# Editing an antibody against a STAS-like protein from Pasteurella multocida

The starting design is an antibody Fv, the paired variable domains of a heavy chain (HC) and a light chain (LC), set against a STAS-like domain-containing protein from Pasteurella multocida. All structures and effects on binding here are computed by a model, not measured.

Target sequence: MKRKQMTNEIKIYVKDFSDDPFGRDDNDGPFNGDKFRREYLSDAFKKFDKIIVDFDGLQAFPGTSFIGSAFVGLMTIDKIPYQTILSKLEVLPKDSVYPETVKIILNTQRHLTIGRL

Starting design: VH: DVQLQESGPSLVKPSQTLSLTCSVTGDEGRLLTISWIRKFPGNRLEYMGYVTPFGDTDYNPSLKSRISITRDTSKNQYYLDLNSVTTEDTATYYCANLARGYWGQGTLVTVSA VL: DIVLTQSPATLSVTPGNSVSLSCRASQSVSKYLHWYQQKSHESPRLLIKFGKRLESGIPSRFSGSGSGTDFTLSINSVETEDFGMYFCQQSLKLPYTFGGGTKLEIK

A model of the two together, with the target as the first chain:
């Protein structure tokens, strides 16, 4: 009975969006953080209890502009509370720079959450 | 490993709707943006559109009035409907994830009176 | 739409010789140009992404160069298995577009 809550989990590989993502929005390039948020993350956070985002297999670090647009945009545009994002989100690979980078960017910008902090 | 396979009728009459299925196997639960591409006689390739994992679509403007791309996540299947076909829609139809270079084998659809 | 023009339309080569295939875009596609090979009755096979990145499993005799509007696919010492169609494709702007192809055939 340990899974009676019917936890919905989804795994998103960033490389299935692009293996060379970059930038904040369409002004920076076609595979940008805002587009990744809109096409993958926004609905995932609304529909699933756990969202795993796996950065494995990228050609280069996508930049803090990409990560910022993708994840901070969940708070500022999708209006998802900071604590909800933290509770649902897991970032892979665990042994990479990505989990801490995402955590730092979200924490630094947590004051941008609208509503119940 | 992810595998894509197209299925559907090989012959469709003019004015009917062409309906194809893309079945994705080898990694259940994997979220893919699936594109449909067709190759005409004479080797011209045309991007038709895509559907995102959550049902958002982009359609080539040349087809926008006639095309629908949908999905069923429970079956891991993606669908192409092309309305009001003519003989100029005769082509080999592919489903693909272009980011990773995954392509189905293609299915030839002939539109003939 | 961004038009991709490939030249030549047909290229005849004796195995062992080297060739270059051209793809020219009607406006800049930056690095967002990709090369495919397609043999008869097969699906397109991705060879090169982003103008110059050789995909896993593709022989090193294939290489790509260029950016912006002018791109080249080179095959050093063509082998008999290399004959077929070659297409470029851009992914900068929707709708995505393909070139008209270059047929590589035995001389």
């Amino acid at each position: 009975m340990k899974r009676k809550q019917m936890t919905n989990e989804i795994k998103i590989y960033v490389k299935d969006f692009s293996d060379d993502p970059f930038g904040r929005d369409d002004n920076d390039g076609p595979f940008n953080g805002d587009k990744f948020r809109r096409e993958y993350l926004s609905d995932a956070f609304k529909k699933f209890d756990k969202i795993i985002v796996d950065f494995d297999g990228l050609q280069a670090f996508p930049g803090t502009s990409f990560i910022g647009s993708a994840f901070v945009g969940l708070m500022t545009i999708d209006k998802i509370p900071y604590q909800t994002i933290l509770s649902k989100l897991e970032v892979l690979p665990k042994d990479s720079v990505y989990p801490e980078t995402v955590k730092i960017i979200l924490n630094t910008q947590r004051h941008l959450t609208i509503g119940r902090l | 490993d992810v595998q894509l396979q197209e299925s559907g009728p090989s012959l469709v009459k003019p004015s009917q709707t062409l309906s194809l299925t893309c079945s994705v196997t080898g990694d259940e639960g994997r979220l893919l943006t699936i594109s449909w591409i067709r190759k005409f006689p004479g080797n011209r390739l045309e991007y038709m559109g895509y559907v995102t994992p959550f049902g958002d679509t982009d359609y080539n403007p040349s087809l926008k009035s006639r095309i629908s791309i949908t999905r069923d996540t429970s079956k891991n299947q993606y669908y192409l409907d092309l309305n009001s076909v003519t003989t100029e829609d005769t082509a080999t139809y592919y489903c693909a994830n272009l980011a990773r270079g995954y392509w189905g084998q293609g299915t030839l659809v002939t539109v003939s009176a | 739409d961004i038009v991709l023009t490939q030249s030549p339309a047909t290229l005849s080569v004796t195995p062992g010789n080297s060739v270059s295939l051209s793809c020219r875009a009607s406006q800049s596609v930056s690095k967002y140009l990709h090369w495919y090979q397609q043999k008869s009755h097969e699906s397109p096979r991705l060879l090169i992404k982003f103008g110059k990145r050789l995909e896993s499993g593709i022989p090193s005799r294939f290489s790509g160069s260029g950016s912006g509007t002018d791109f080249t696919l080179s095959i050093n010492s063509v082998e008999t298995e290399d004959f077929g169609m070659y297409f470029c494709q851009q992914s900068l702007k929707l709708p995505y577009t393909f070139g008209g192809g270059t047929k590589l055939e035995i001389k």

Numbering runs sequentially along each chain and follows no antibody scheme. Binder residues carry HC or LC, and residues without a prefix belong to the target.

The heavy chain's CDR-H2 loop lies along a helical stretch of the target, where HC Phe54 nestles among Tyr40, Asp43, Ala44, Lys47 and the nearby Ile10 and Phe48. HC Tyr50 hydrogen-bonds to Glu39, and HC Thr33, in CDR-H1, to Tyr40. HC Arg30 and HC Arg100 form salt bridges with Asp16.

The light chain covers target loops. LC Tyr32, LC Ser91 and LC Leu92 rest against the Pro30–Phe31 patch, LC Lys31 pairs with Asp20, and LC Lys49 and LC Arg53 pair with Asp19.

Each mutant is built on and compared with the baseline, the best design so far.

## HC Asp56Ile

HC Asp56, in CDR-H2, holds its negative charge close to that of Asp43. With isoleucine in its place, the mutant scores far above the starting design and becomes the baseline.

HC Ile56 packs against Glu39, and HC Tyr50 now does too. The edit probably removes repulsion from an acidic helix face while adding a nonpolar surface for the carbon stem of Glu39 to lie on.

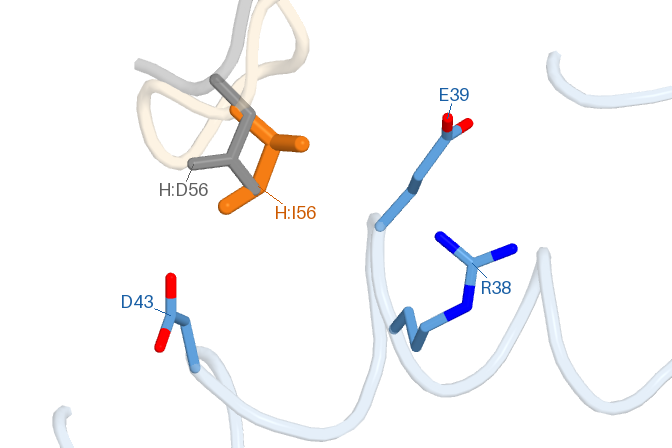
HC Asp56Ile beside Arg38, Glu39 and Asp43, with the old side chain gray, the new one orange and target residues blue. These views use one predicted model apiece and draw its polar contacts as dashes; the text goes by what most predictions agree on, which may be fewer bonds.

## HC Thr33Ile and LC Val29Ile

HC Thr33 hydrogen-bonds to Tyr40, while LC Val29, in CDR-L1, has no lasting contact with the target. By the model, the double mutant is more likely to bind, and both edits carry forward.

HC Ile33 trades the hydrogen bond for packing on Tyr40, and the backbone of HC Leu31 gains a hydrogen bond to that tyrosine. HC Phe54 and HC Arg100 lose some packing, and LC Ile29 stays clear of the target. Nonpolar contact with Tyr40 is a plausible source of the gain, but the two edits are never tested apart.

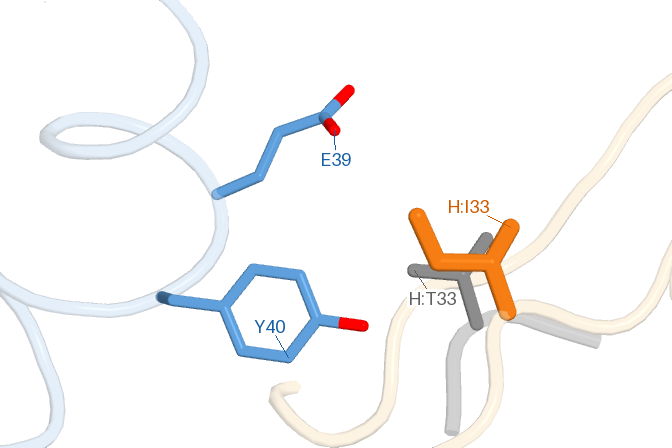
HC Thr33Ile with the target's Glu39 and Tyr40.

## HC Leu31Ile and LC Phe50Arg

In the baseline, HC Leu31 touches the strand residues Ile10 and Ile12 and makes its backbone hydrogen bond to Tyr40. LC Phe50, in CDR-L2, lies against Asp20. This mutant scores far below the baseline.

HC Ile31 keeps only the Ile10 contact. LC Arg50 forms salt bridges with Asp19 and Asp20, and some heavy-chain packing returns elsewhere. Isoleucine branches closer to the backbone than leucine and may fit poorly, or the arginine may crowd an already basic part of the light chain. Either edit could be responsible, and extra salt bridges evidently do not guarantee a better prediction.

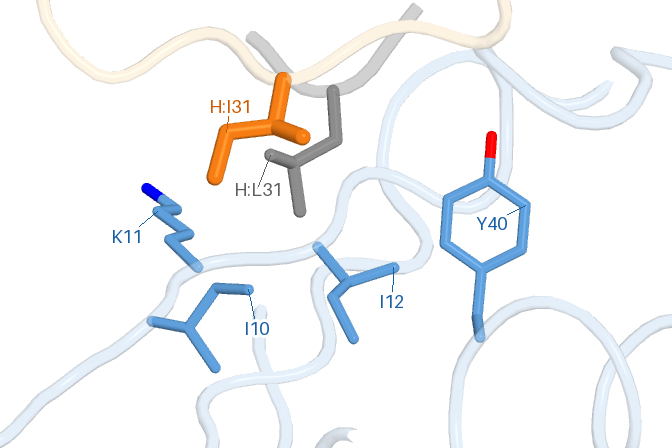
HC Leu31Ile with the target's Ile10, Lys11, Ile12 and Tyr40.

## HC Phe54Lys

The ring of HC Phe54 sits among Ile10, Tyr40, Asp43 and Ala44. Lysine here leaves the design far less likely to bind, by the model.

No reliable pose emerges, so there are no new contacts to read. Although Asp43 offers an opposite charge, the rest of this pocket is largely nonpolar, and a flexible, charged chain is probably a poor substitute for a flat ring.

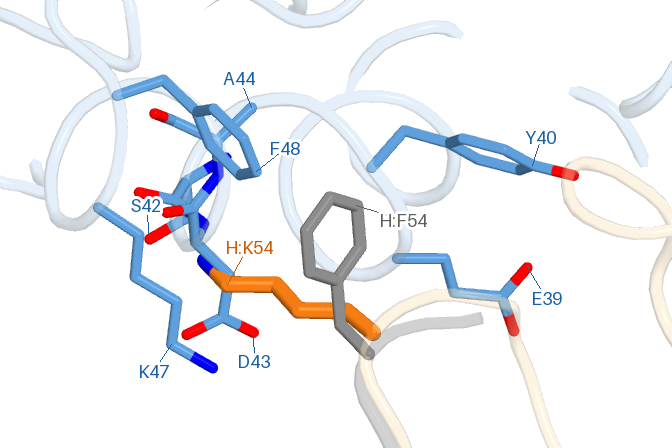
HC Phe54Lys laid onto the baseline's pose, with target residues including Tyr40, Asp43, Ala44 and Phe48.

## HC Phe54Tyr and LC Leu94Tyr

One edit adds a hydroxyl to HC Phe54 in its pocket by Ile10 and Tyr40. The other enlarges LC Leu94, in CDR-L3, which only grazes Lys35. Together they score far below the baseline.

The model cannot place this mutant with confidence. The pocket may lack room or a partner for the hydroxyl, though the bulkier light-chain residue could also be at fault.

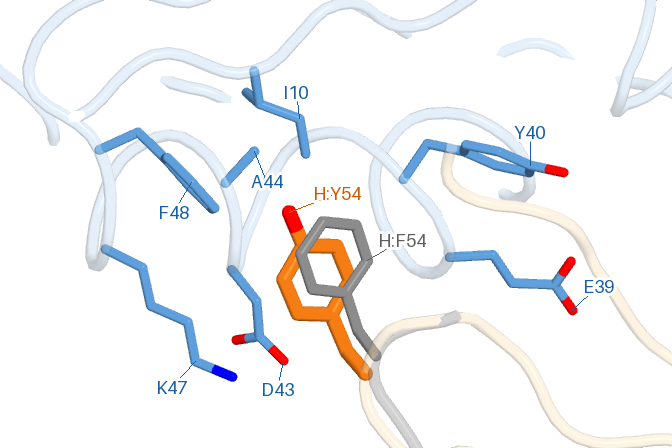
HC Phe54Tyr with target residues including Ile10, Tyr40, Ala44 and Phe48.

## HC Thr52Arg

HC Thr52, in CDR-H2, rests against Glu39. The arginine mutant is far less likely to bind, according to the model.

HC Arg52 touches Glu39 but forms no salt bridge with it. HC Tyr50 loses its packing on Glu39 and HC Arg30 its packing on Asp16, despite new light-chain salt bridges elsewhere. The long side chain probably crowds the space where the loop meets the helix.

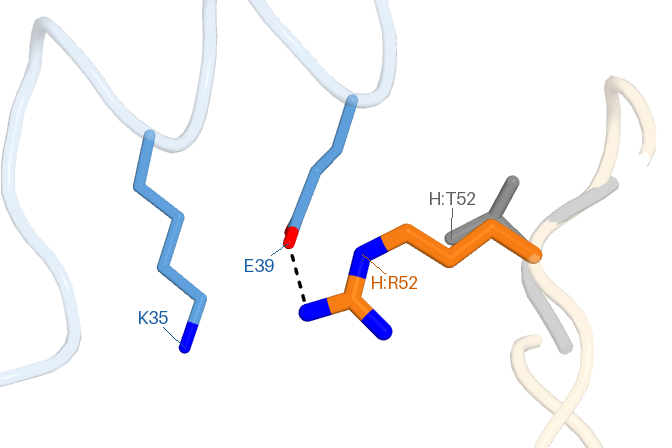
HC Thr52Arg with the target's Lys35 and Glu39.

## HC Phe54Tyr and LC Arg53His

Tyrosine again replaces the pocket-filling HC Phe54, this time with an edit to LC Arg53, a CDR-L2 residue that pairs with Asp19 and touches Gln59. The result scores far below the baseline.

The pose is too uncertain to interpret. Histidine is shorter and mostly neutral, so it would be expected to weaken the Asp19 pairing. Both mutants containing HC Tyr54 fare badly, which casts suspicion on the hydroxyl without isolating it.

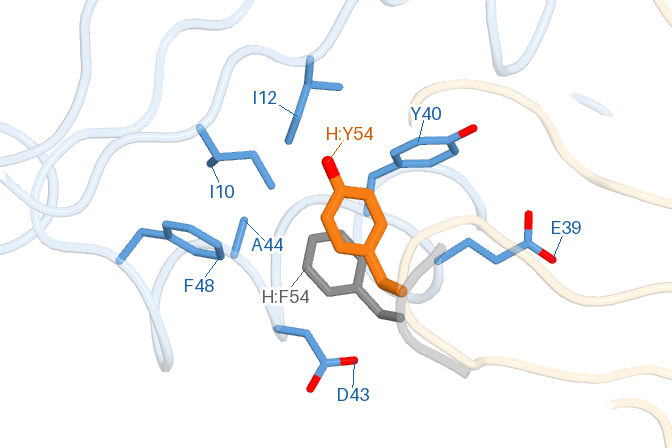
HC Phe54Tyr laid onto the baseline's pose, with target residues including Ile10, Ile12, Tyr40 and Phe48.

## HC Tyr50Phe

HC Tyr50 both packs on Glu39 and hydrogen-bonds to it, and this edit removes only its hydroxyl. By the model, binding becomes far less likely.

The mutant has no dependable pose. Since the ring remains, the likely explanation is that the hydrogen bond to Glu39 helps anchor the complex.

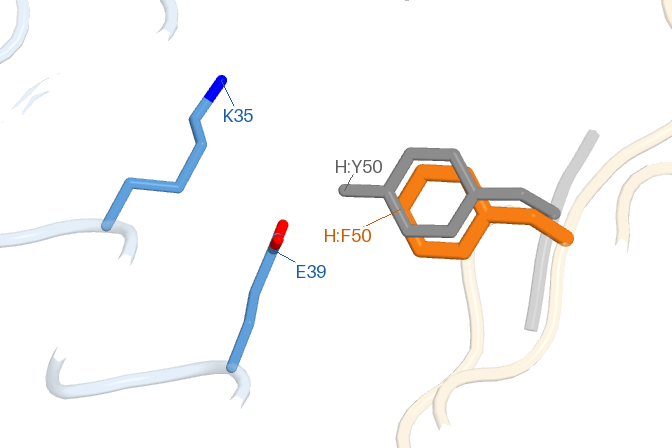
HC Tyr50Phe with the target's Lys35 and Glu39.

## HC Phe54Thr

A small polar side chain replaces the ring that contacts Ile10, Tyr40, Asp43 and Ala44. The mutant scores far below the baseline.

HC Thr54 hydrogen-bonds to the backbone of Arg38 and Glu39 and touches Glu39, Tyr40 and Asp43. It does not reach Ile10 or Ala44, however, and HC Leu31 loses its hydrogen bond to Tyr40. The new polar contacts apparently cannot make up for leaving the nonpolar pocket unfilled.

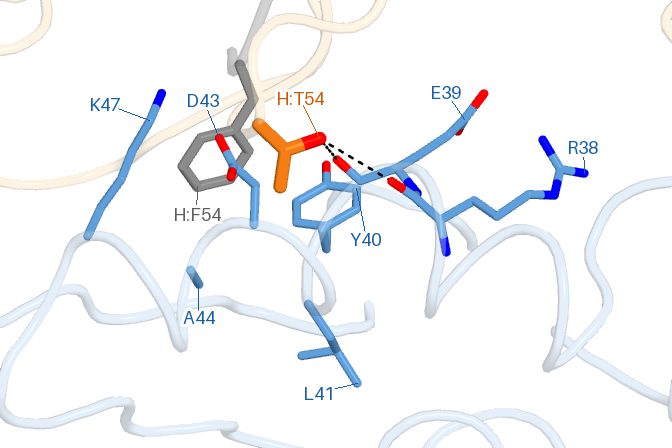
HC Phe54Thr with target residues including Arg38, Glu39, Tyr40 and Asp43.

## HC Tyr50Val

This edit takes away both the ring and the hydroxyl with which HC Tyr50 holds Glu39. The model rates the mutant far less likely to bind.

HC Val50 makes no consistent target contact, and added packing by HC Phe54 and HC Arg100 does not compensate. Together with the phenylalanine result, this suggests that the position needs both the reach of tyrosine and its hydrogen bond.

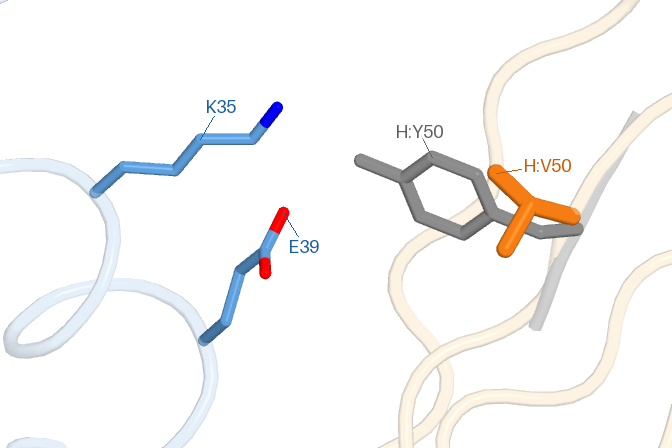
HC Tyr50Val with the target's Lys35 and Glu39.

## HC Phe54Asn and LC Arg53Asn

Asparagine replaces both HC Phe54, in the pocket beside Tyr40, and LC Arg53, which contacts Asp19 and Gln59. The pair scores far below the baseline.

The antibody shifts on the target. HC Asn54 touches Asp43 and hydrogen-bonds to the Arg38 backbone, giving up the other pocket contacts. LC Asn53 keeps Gln59 but loses the salt bridge. Either loss could matter, although the single edits at HC position 54 suggest that removing the ring would be enough.

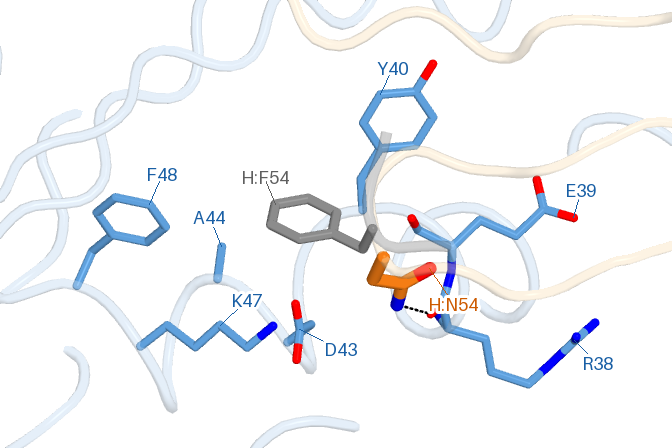
HC Phe54Asn with target residues including Arg38, Tyr40, Asp43 and Ala44.

## LC Tyr32Asn

LC Tyr32, in CDR-L1, lies against Pro30 and Phe31. With asparagine there, the design scores below the baseline.

LC Asn32 retains only Pro30. LC Phe50 picks up contact with Phe31, but LC Leu92 loses Pro30 and HC Pro53 loses Tyr40. Proline and phenylalanine both pack well against aromatic rings, so a small amide probably covers this patch less effectively.

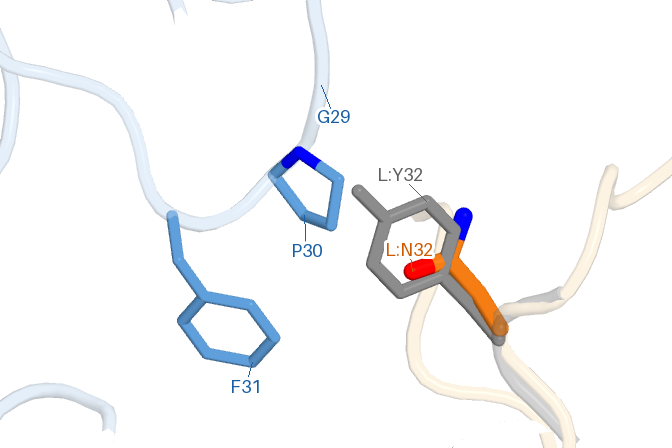
LC Tyr32Asn with the target's Gly29, Pro30 and Phe31.

## HC Ile33Glu

HC Ile33 packs against Tyr40 in the baseline. Glutamate makes the mutant far less likely to bind, by the model.

No trustworthy pose is found. Threonine and isoleucine, both compact and uncharged, are accommodated here. Glutamate would probably bury a charge against Tyr40, close to the like charge of Glu39.

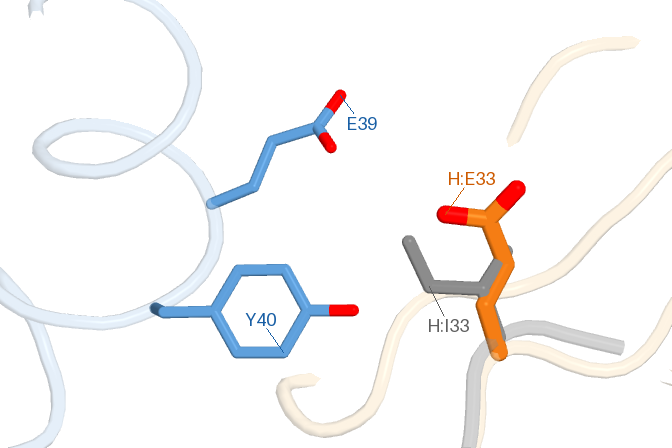
HC Ile33Glu with the target's Glu39 and Tyr40.

## HC Phe54Ser

Serine replaces the HC Phe54 ring that spans Ile10, Tyr40, Asp43 and Ala44. This mutant lands far below the baseline.

The model settles on no clear pose. As with threonine, the side chain is presumably too small and polar to fill the pocket.

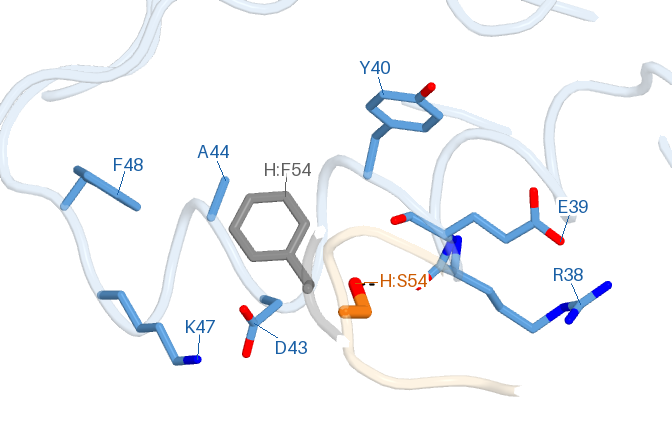
HC Phe54Ser with target residues including Tyr40, Asp43, Ala44 and Phe48.

## HC Thr52Ala

HC Thr52, which rests against Glu39, is trimmed to a methyl side chain. By the model, the mutant is more likely to bind, and it becomes the baseline.

HC Ala52 still touches Glu39. HC Phe54 regains Phe48, HC Ile56 reaches Arg38 and HC Arg100 forms a salt bridge with Asp16, while HC Arg30 loses some packing. A smaller residue may let CDR-H2 settle closer to the helix, which also fits the poor result with arginine.

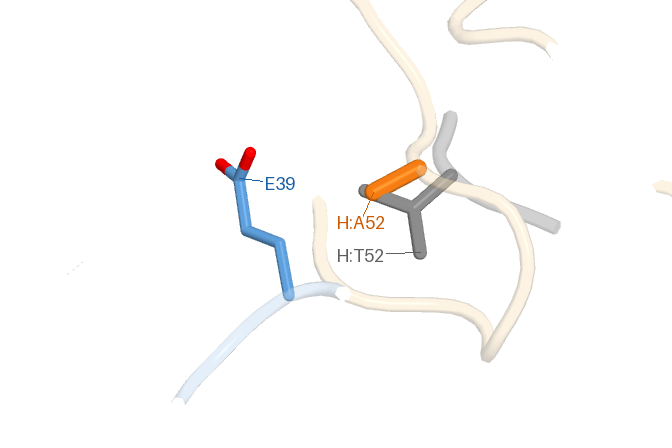
HC Thr52Ala with the target's Glu39.

## The resulting design

The best design overall combines HC Thr33Ile, HC Thr52Ala, HC Asp56Ile and LC Val29Ile. It scores far above the start, and its predicted interface is confident.

Final design: VH: DVQLQESGPSLVKPSQTLSLTCSVTGDEGRLLIISWIRKFPGNRLEYMGYVAPFGITDYNPSLKSRISITRDTSKNQYYLDLNSVTTEDTATYYCANLARGYWGQGTLVTVSA VL: DIVLTQSPATLSVTPGNSVSLSCRASQSISKYLHWYQQKSHESPRLLIKFGKRLESGIPSRFSGSGSGTDFTLSINSVETEDFGMYFCQQSLKLPYTFGGGTKLEIK

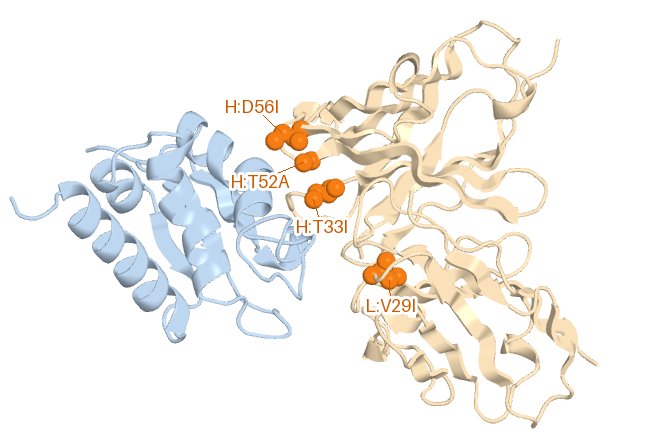
The whole final complex, with the target pale blue, the binder pale orange and the side chains that differ from the start as orange spheres.

## What this target wants from a binder

The predictions favor a close, largely nonpolar fit around Glu39 and Tyr40. HC position 54 wants phenylalanine in the pocket lined by Ile10, Tyr40, Ala44 and Phe48, and HC position 50 wants tyrosine, with its hydroxyl on Glu39. Around those anchors, the model prefers a small residue at HC 52 and isoleucine over aspartate at HC 56. Isoleucine suits HC 33, though its gain comes paired with LC Val29Ile.

On the light chain, the predictions favor keeping the ring of LC Tyr32 against Pro30 and Phe31. HC Leu31 and the basic residues facing Asp16, Asp19 and Asp20 remain in the best design, but no mutant isolates their contributions.

The changes to avoid, by the model, are acidic side chains near Glu39 and Asp43, bulk at HC 52, loss of the HC Tyr50 hydroxyl, and small polar or charged replacements for HC Phe54, even when they offer new hydrogen bonds.